Client: Which surface of the target does this binder cover?

Consultant: The target is an actinomycete barstar, or barnase inhibitor. The binder, a nanobody, covers a largely nonpolar loop and an adjoining helix bearing an arginine and a tryptophan. All structures and binding changes here are computed predictions, not observations.

Client: The target sequence is MGPVRGGGKPLRRPAGAAPAPLRAAAGVPAAGRPAVPNLWAPFDATGRARWLDPALHHWPGQDRPAGGTYHLDGRHVTDAEGFFCALGEAVNGPGGYFGRCLNGLSDALTGGFGATGPFTLVWHDHETARRCLGVRPLTAYPVTFPELLSFFREKHVEVVLA

The starting nanobody is QVQLVETGGGLVQPGGSLRLSCTASGYTASYSNDNWVRQAPGKGLEWLSGIFEEGSSTYYVDSVKGRFTISRDNAKNTLYLQMNSLQPDDTAVYFCARIVEDEEEEELFFYWGQGTQVTVSS

Predicted complex (target, then binder):
């Protein structure tokens, strides 16, 4: 299924110019998938949420078995959108996807998105999320750091704080 | 056609400085995030720094924080990386990457430059 809002094209490009996909240059994949993590980090929450649209298709065709260990770079996890961007990259590599909300994450943990729970998540620089996540602005259903830890415990994902 | 062109690389002694530029042509972006990425000899790509809009949010990897400064001039459609206190470990090909949003279809496009070589050697 193609994304309803997940594709991309340039803003205000010249008339008649074709949209340029990501180019293969110096080891950068031509298929529109990032070759390096953290390209989402400079976006505000809206842009981070949009990052997850093209990421939805960036996972291996086969699930890795349960019991693996994945390393989350927490330095830029200042909001829920950032958490899901970082998690997708921890599990499935640069530009990768592993859910965009808690319900989606719960589904991904059962398989079909590159990894099957249970697994171990090493959360590097976790204090960023502890300080920022779900604190400002408040939403009707905030995702806080303690609530994420409780969610992972319920799903039998071991979180190692680093 | 859309192009990103890096300039400003070269040979510099340890402790020196360089300023990299990345100029975009073929379009004008309203909202974008811009990044610097490098690849050292025999190694993979390493994200270094990112900036949203004209500096509302900037981010750095720890190894360059305090030494490198990212900035952007939207009027010139140019991204900069000021690199100070350069060391041999900073030797790499440096790439700029721009991620832009299409206002009408709310989609993201990814653009990469061809890279510019920075060599730090005595």
């Amino acid at each position: 299924m193609g994304p309803v809002r997940g594709g991309g094209k340039p803003l205000r490009r010249p008339a008649g110019a074709a949209p340029a996909p990501l180019r293969a240059a110096a080891g950068v994949p031509a298929a529109g998938r990032p070759a390096v993590p953290n390209l989402w980090a400079p976006f505000d929450a809206t842009g981070r949420a949009r990052w997850l649209d093209p990421a939805l298709h960036h996972w291996p065709g086969q699930d890795r078995p349960a019991g693996g260990t994945y390393h989350l770079d927490g330095r830029h996890v200042t909001d829920a959108e950032g958490f899901f961007c970082a998690l997708g990259e921890a599990v499935n590599g640069p530009g990768g996807y592993f859910g965009r909300c808690l319900n989606g994450l719960s589904d991904a943990l059962t398989g079909g998105f590159g990894a099957t729970g249970p697994f171990t998540l090493v959360w590097h620089d976790h204090e960023t999320a502890r300080r920022c996540l779900g604190v400002r602005p408040l939403t009707a259903y905030p995702v806080t750091f303690p609530e994420l830890l409780s969610f992972f415990r319920e799903k039998h994902v071991e979180v190692v704080l680093a | 056609q859309v192009q990103l062109v890096e300039t400003g690389g070269g040979l510099v002694q340890p402790g020196g400085s360089l300023r990299l530029s990345c100029t975009a042509s073929g379009y004008t972006a309203s909202y974008s995030n811009d990044n610097w990425v490098r690849q050292a000899p025999g190694k993979g790509l390493e994200w270094l720094s990112g900036i949203f809009e004209e500096g509302s949010s900037t981010y750095y990897v720890d190894s360059v924080k305090g030494r490198f400064t990212i900035s952007r001039d939207n009027a010139k459609n140019t991204l900069y990386l000021q690199m100070n206190s350069l060391q041999p470990d900073d030797t790499a090909v440096y790439f700029c990457a721009r991620i832009v949003e299409d206002e009408e279809e709310e989609e993201l496009f990814f653009y990469w430059g061809q890279g510019t070589q920075v060599t730090v050697s005595s």

How are residues identified?

Consultant: Numbering is sequential along each chain, with no antibody scheme. Mutated residues are the nanobody's, and the partners they touch are barstar's. Each variant builds on the current lead, initially the starting nanobody.

Client: N35 in CDR1 rests on barstar's L39. In CDR3, D102 has no steady partner, while F110 meets L22, P34 and W51. If N35->K + D102->V + F110->I were made, would binding suffer?

Consultant: Yes, predicted binding suffers badly, and no reliable pose emerges. Lysine may be unwelcome beside nonpolar L39, but the three effects cannot be separated.

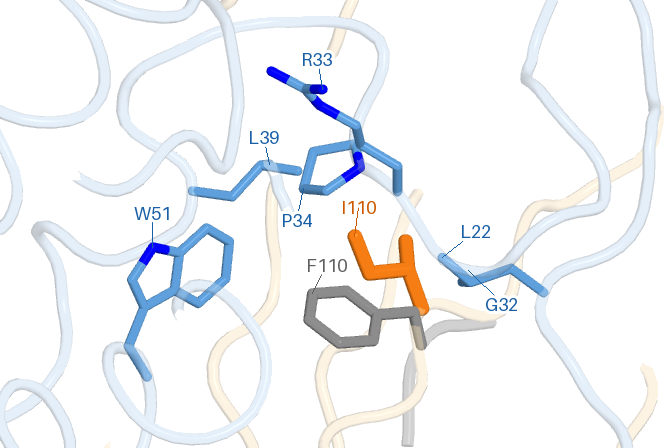
F110->I overlaid on the lead's pose, with the old side chain gray, the new one orange, and barstar residues including L22, P34 and W51 blue. Here and below, any dashes link polar atoms that lie close in one sampled model; the text counts only contacts that most of the models share.

Client: N33 in CDR1 hydrogen-bonds to barstar's L39 backbone and touches P42 and F43. In CDR3, E106 forms a salt bridge with R50, and F109 lacks a stable contact. Is binding enhanced by N33->Q + E106->D + F109->L?

Consultant: No, it is predicted to be greatly diminished, with no dependable pose. Polar contacts need precise reach, so lengthening one side chain and shortening another could spoil both.

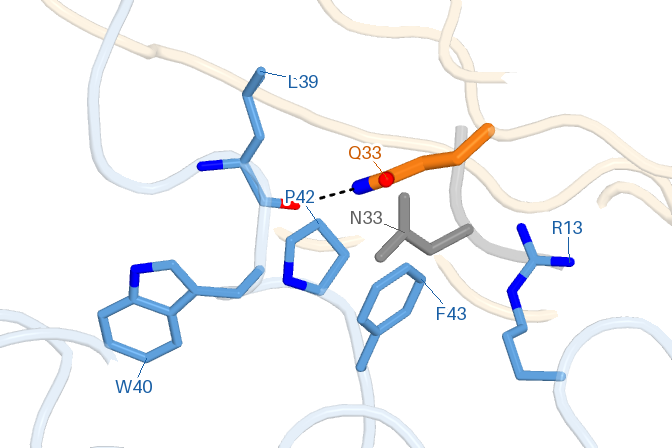
N33->Q beside barstar's L39, P42 and F43.

Client: F52 in CDR2 lies against barstar's P42, F43 and D44. Compared with the current lead, does F52->N improve binding?

Consultant: Yes, predicted binding improves, and this becomes the current lead. Asparagine touches only P42, the pose shifts, and the nanobody's N33 loses its hydrogen bond. Removing the ring may let the nanobody sit more comfortably, though the contacts alone do not explain the gain.

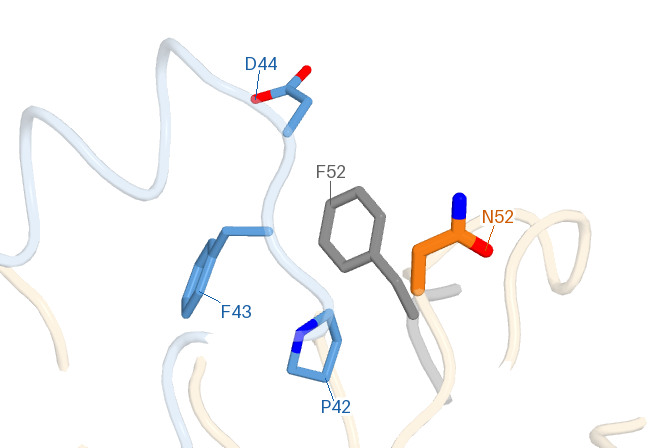
F52->N beside barstar's P42, F43 and D44.

Client: Y31 in CDR1 now touches barstar's L11, while CDR3's F110 meets P34 and W51, and Y111 meets P19. Does Y31->E + F110->W + Y111->R favour binding or disfavour it?

Consultant: It strongly disfavours predicted binding, leaving the pose uncertain. Tryptophan might crowd P34 and W51, or the new charges might suit their nonpolar neighbours poorly.

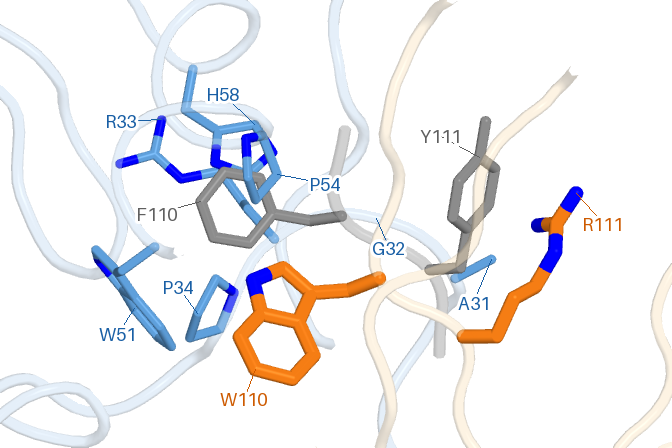
F110->W + Y111->R near barstar's R33, P34 and W51.

Client: V100 in CDR3 has no lasting contact with barstar. Is V100->W deleterious?

Consultant: Yes, severely so in the prediction. Tryptophan reaches barstar's R13 and P14, but the nanobody's L108 leaves F43, its W112 leaves L39, and its E106 approaches the like-charged D53. The added contacts seem to come at the expense of better ones.

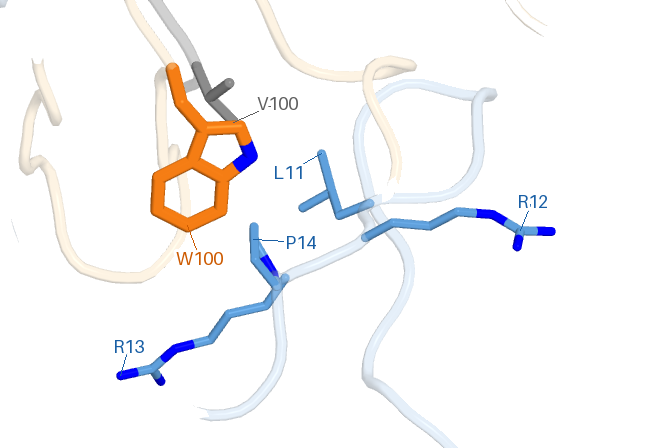
V100->W beside barstar's R13 and P14.

Client: I99 in CDR3 nestles against barstar's L39 and F43. Would binding suffer with I99->R?

Consultant: Yes, it is expected to suffer greatly, and no convincing pose remains. A long, charged side chain probably fits this hydrophobic patch badly, since burying it means giving up water without gaining a countercharge.

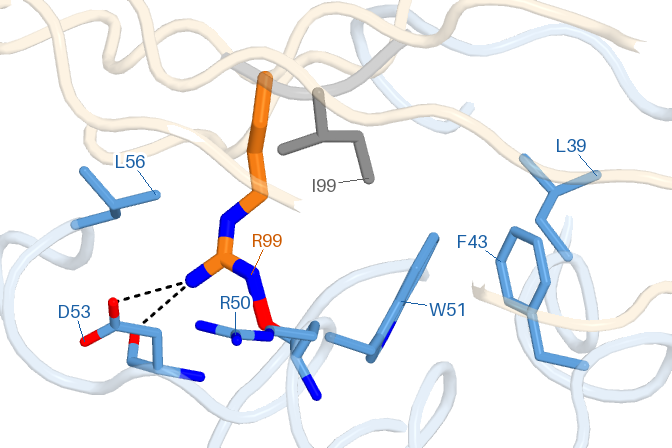
I99->R among barstar's L39, F43, R50 and W51.

Client: Is binding enhanced by I99->L, at that same contact with L39 and F43?

Consultant: No, computed binding is sharply diminished, without a trustworthy pose. Leucine matches isoleucine in size and greasiness but branches one carbon farther from the backbone, which suggests that shape matters here.

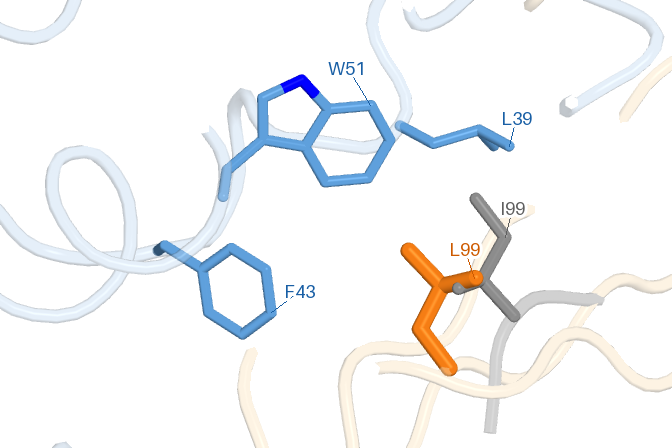
I99->L against barstar's L39, F43 and W51.

Client: N33 contacts barstar's P42 and F43, E106 contacts R50, and F110 contacts P34 and W51. Does N33->A + E106->P + F110->T improve on the current lead?

Consultant: No, predicted binding declines steeply, and the pose is unresolved. Proline could distort CDR3 by restricting its backbone, but no single mutation can be blamed.

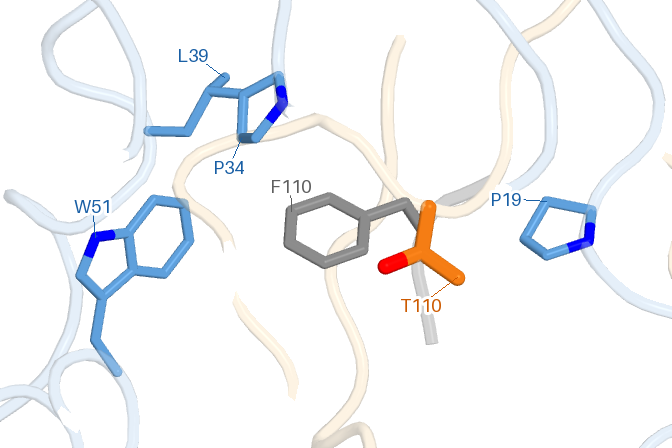
F110->T overlaid on the lead's pose, near barstar's P34, L39 and W51.

Client: N33->V + E104->W + F110->R changes two of those positions again, plus CDR3's E104, which has no regular partner. Does it favour binding or disfavour it?

Consultant: It heavily disfavours modelled binding, with no clear placement on barstar. Arginine's charge beside nonpolar P34 and W51 is one plausible cause.

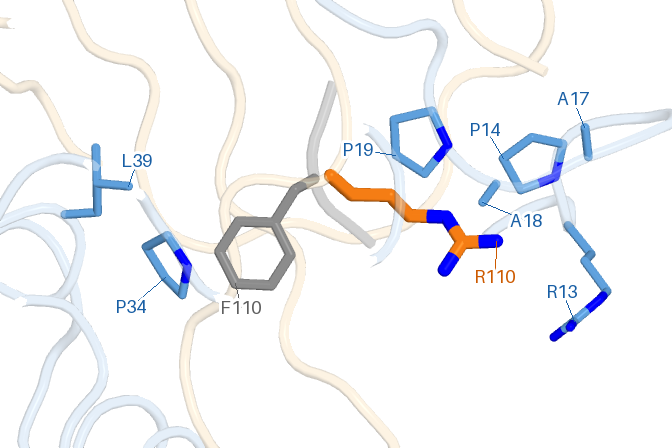
F110->R overlaid on the lead's pose, near barstar's P19, P34 and L39.

Client: G50 in CDR2 only grazes barstar's P42. Is G50->W deleterious?

Consultant: Yes, it is predicted to be deleterious. The ring lies on P42 and F43, but the pose shifts: the nanobody's N33 loses P42, its Y59 loses A41, and its I99 loses F43. The bulk apparently displaces useful packing.

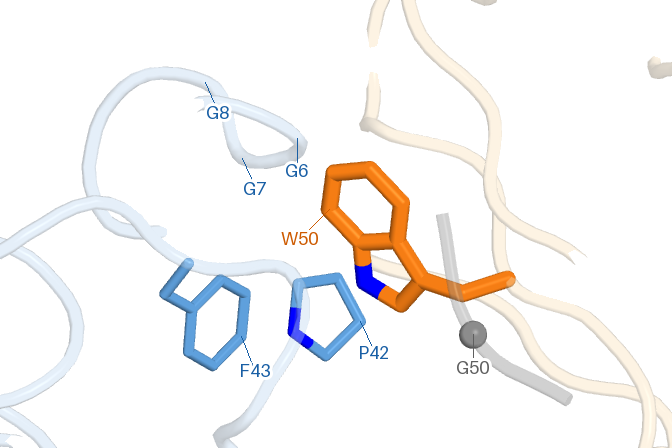
G50->W beside barstar's P42 and F43.

Client: If V100->M were made, where valine holds no steady contact, would binding suffer?

Consultant: Yes, modelled binding suffers. Methionine finds no stable partner either, so contacts offer no explanation. The pose does move, and valine may help set the shape of CDR3, which would also fit the tryptophan result.

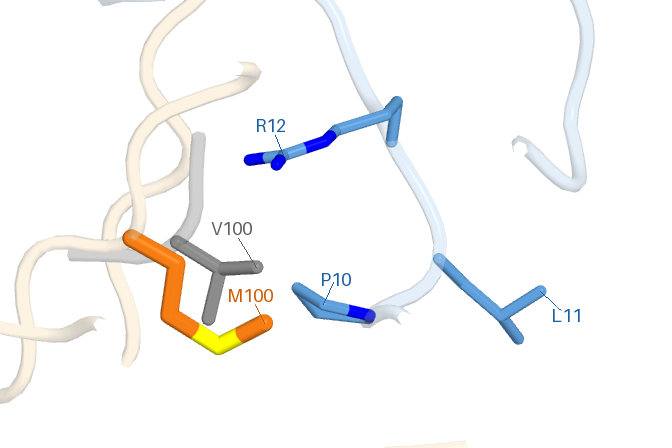
V100->M with barstar's P10, L11 and R12.

Client: N33 sits on barstar's P42 and F43, CDR2's I51 brushes P42, and CDR3's L108 meets F43, R50 and W51. Does N33->Y + I51->L + L108->I bind better than the current lead?

Consultant: No, predicted binding declines greatly, and no pose is credible. Tyrosine may be too large at 33, or altered branching at 108 may fit the helix poorly.

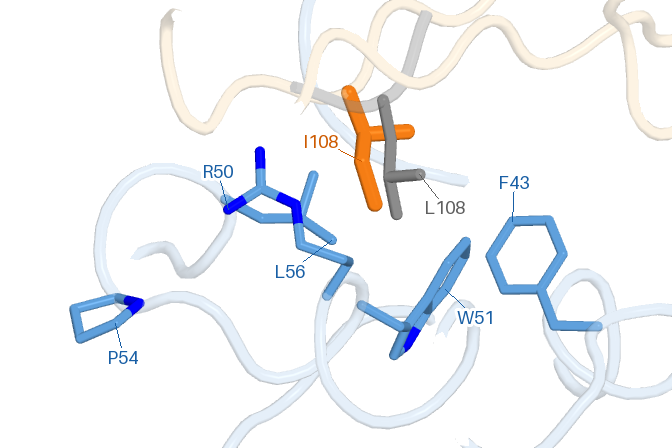
L108->I beside barstar's F43, R50 and W51.

Client: N33 and I99 share barstar's F43, touching P42 and L39 respectively, while V100 has no fixed partner. Does N33->W + I99->M + V100->K favour binding or disfavour it?

Consultant: It strongly disfavours computed binding, with no settled pose. Crowding around F43 is plausible, although substitutions at 99 and 100 have each been costly alone.

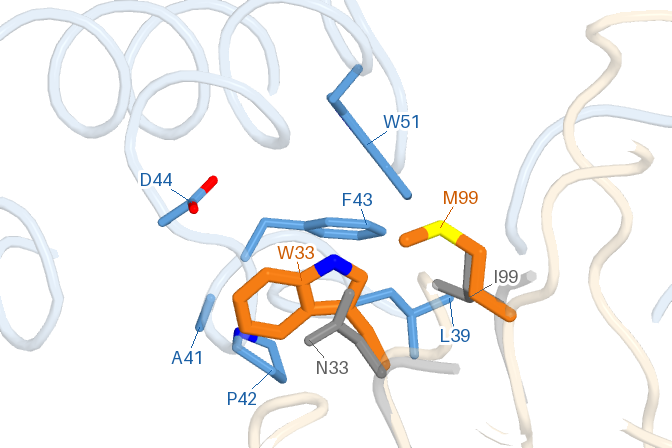
N33->W + I99->M overlaid on the lead's pose, near barstar's L39, P42 and F43.

Client: G26 in CDR1 makes no consistent contact, Y31 touches barstar's L11, and N52 touches P42. Is G26->Q + Y31->E + N52->M deleterious?

Consultant: Yes, the prediction is that it is. Neither Q26 nor E31 engages barstar steadily. In a shifted pose, M52 reaches P42 and F43 and the nanobody's N33 regains its hydrogen bond, but its L108 loses F43. As with phenylalanine, more contact at 52 accompanies a poorer result, though the other mutations may contribute.

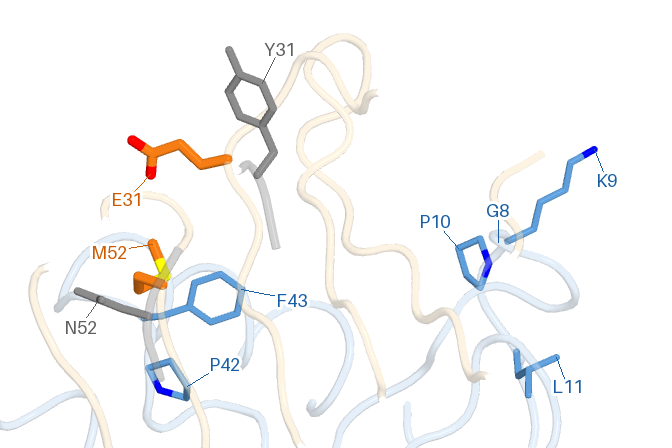
N52->M + Y31->E with barstar's L11, P42 and F43.

Client: N35 leans on barstar's L39, V100 remains unpartnered, and D102 forms a salt bridge with R13 in this lead. Would binding suffer with N35->Y + V100->W + D102->F?

Consultant: Yes, predicted binding suffers severely, and the pose is unreliable. V100->W is already damaging alone; losing the salt bridge and crowding L39 may add to that.

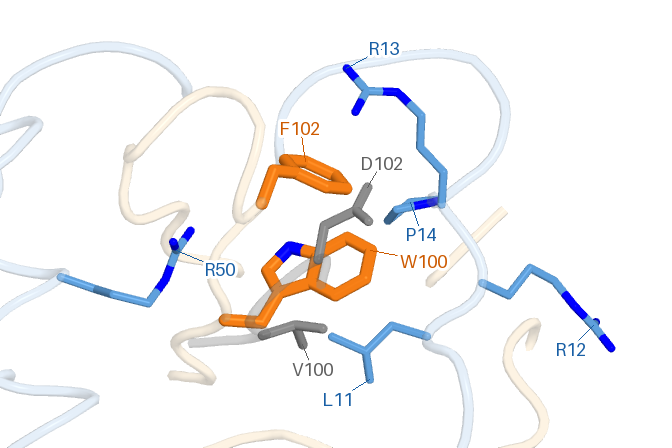
D102->F + V100->W overlaid on the lead's pose, near barstar's R13, P14 and R50.

Client: I99 touches barstar's L39 and F43, E106 touches R50, and F110 touches P34 and W51. Is binding enhanced by I99->V + E106->N + F110->V?

Consultant: Yes, predicted binding is greatly enhanced, making this the current lead. The pose shifts, V99 keeps L39 and F43, and N106 skims D53 and P54. V110 rests on P34 and L39, and its backbone hydrogen-bonds to that of barstar's G32. The nanobody's N33 recovers its bond to L39, though its W112 loses V28 and L39.

Valine retains isoleucine's branching near the backbone, and the smaller side chains may let the backbones approach. Asparagine also removes a negative charge near D53. The credit belongs to the combination.

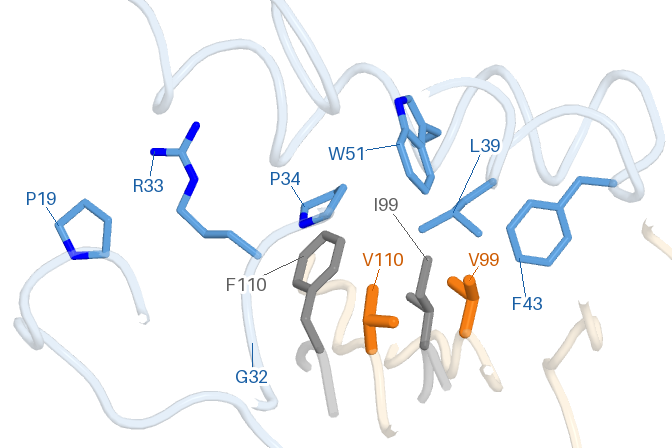
F110->V + I99->V among barstar's G32, P34, L39 and F43.

Client: N33 has that hydrogen bond and touches barstar's P42 and F43. In CDR3, E101 forms a salt bridge with R50, and F109 grazes L11, R12 and G32. Does N33->A + E101->I + F109->S improve on the current lead?

Consultant: Yes, computed binding improves, and these mutations are carried forward. With another shift in pose, A33 keeps P42 and F43, I101 lies against F43, R50 and W51, and S109 just brushes G32. The nanobody's L108 gains P34. Broader hydrophobic packing may outweigh the lost polar bonds. N33->A also appears in a much poorer variant, so its own effect is unclear.

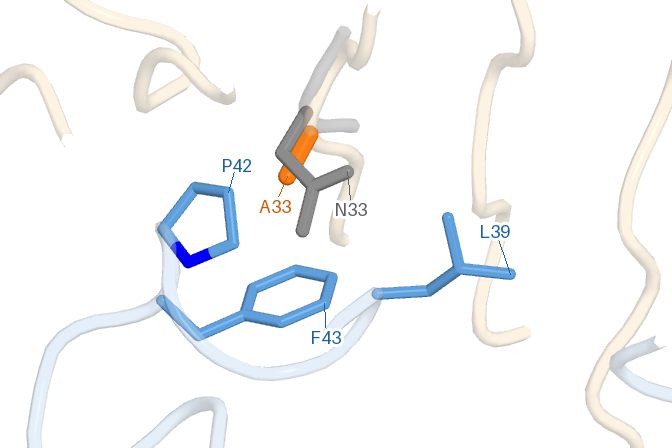
N33->A beside barstar's L39, P42 and F43.

Client: N106 now rests against barstar's D53 and hydrogen-bonds to H57. Compared with the current lead, does N106->Q improve binding?

Consultant: No, predicted binding is on a par, so asparagine stays. Glutamine only grazes D53 and P54 and loses the hydrogen bond, suggesting that this bond contributes little.

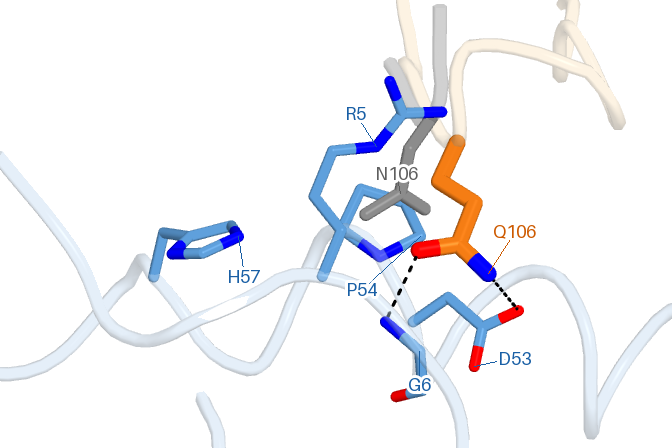
N106->Q near barstar's D53, P54 and H57.

Client: Which design is best overall?

Consultant: The one carrying N33->A + F52->N + I99->V + E101->I + E106->N + F109->S + F110->V. It has a confidently modelled interface and is predicted to bind far better than the start.

Its sequence is QVQLVETGGGLVQPGGSLRLSCTASGYTASYSADNWVRQAPGKGLEWLSGINEEGSSTYYVDSVKGRFTISRDNAKNTLYLQMNSLQPDDTAVYFCARVVIDEEENELSVYWGQGTQVTVSS

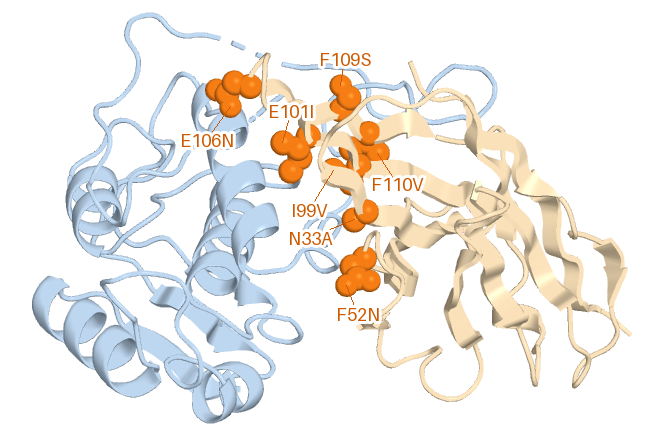
The whole final complex, with barstar pale blue, the nanobody pale orange, and side chains that differ from the start as orange spheres.

Client: What does this target want from a binder?

Consultant: The predictions favour compact hydrophobic side chains over barstar's P34, L39, F43 and W51. CDR3 supplies V99, I101, L108 and V110, the last also making a backbone hydrogen bond to barstar's G32. Position 99 seems to need branching near the backbone. Valine's case at 110 is less certain, because that position only changes alongside others.

The nanobody's small A33 and N35 cover the target loop, and its framework residues V37, L45 and W47 extend the packing over barstar's A35, V36 and N38. Its Y31 and E103 meet barstar's R50 with a hydrogen bond and a salt bridge. At nanobody position 52, asparagine is preferred to phenylalanine, and at 106 either neutral amide serves.

The predictions argue against arginine or leucine at nanobody position 99, tryptophan at 50, and tryptophan or methionine at 100. Large rings at 33 are suspect too, though only from combined mutations. On this surface, they favour a close fit over extra contacts gained through bulk.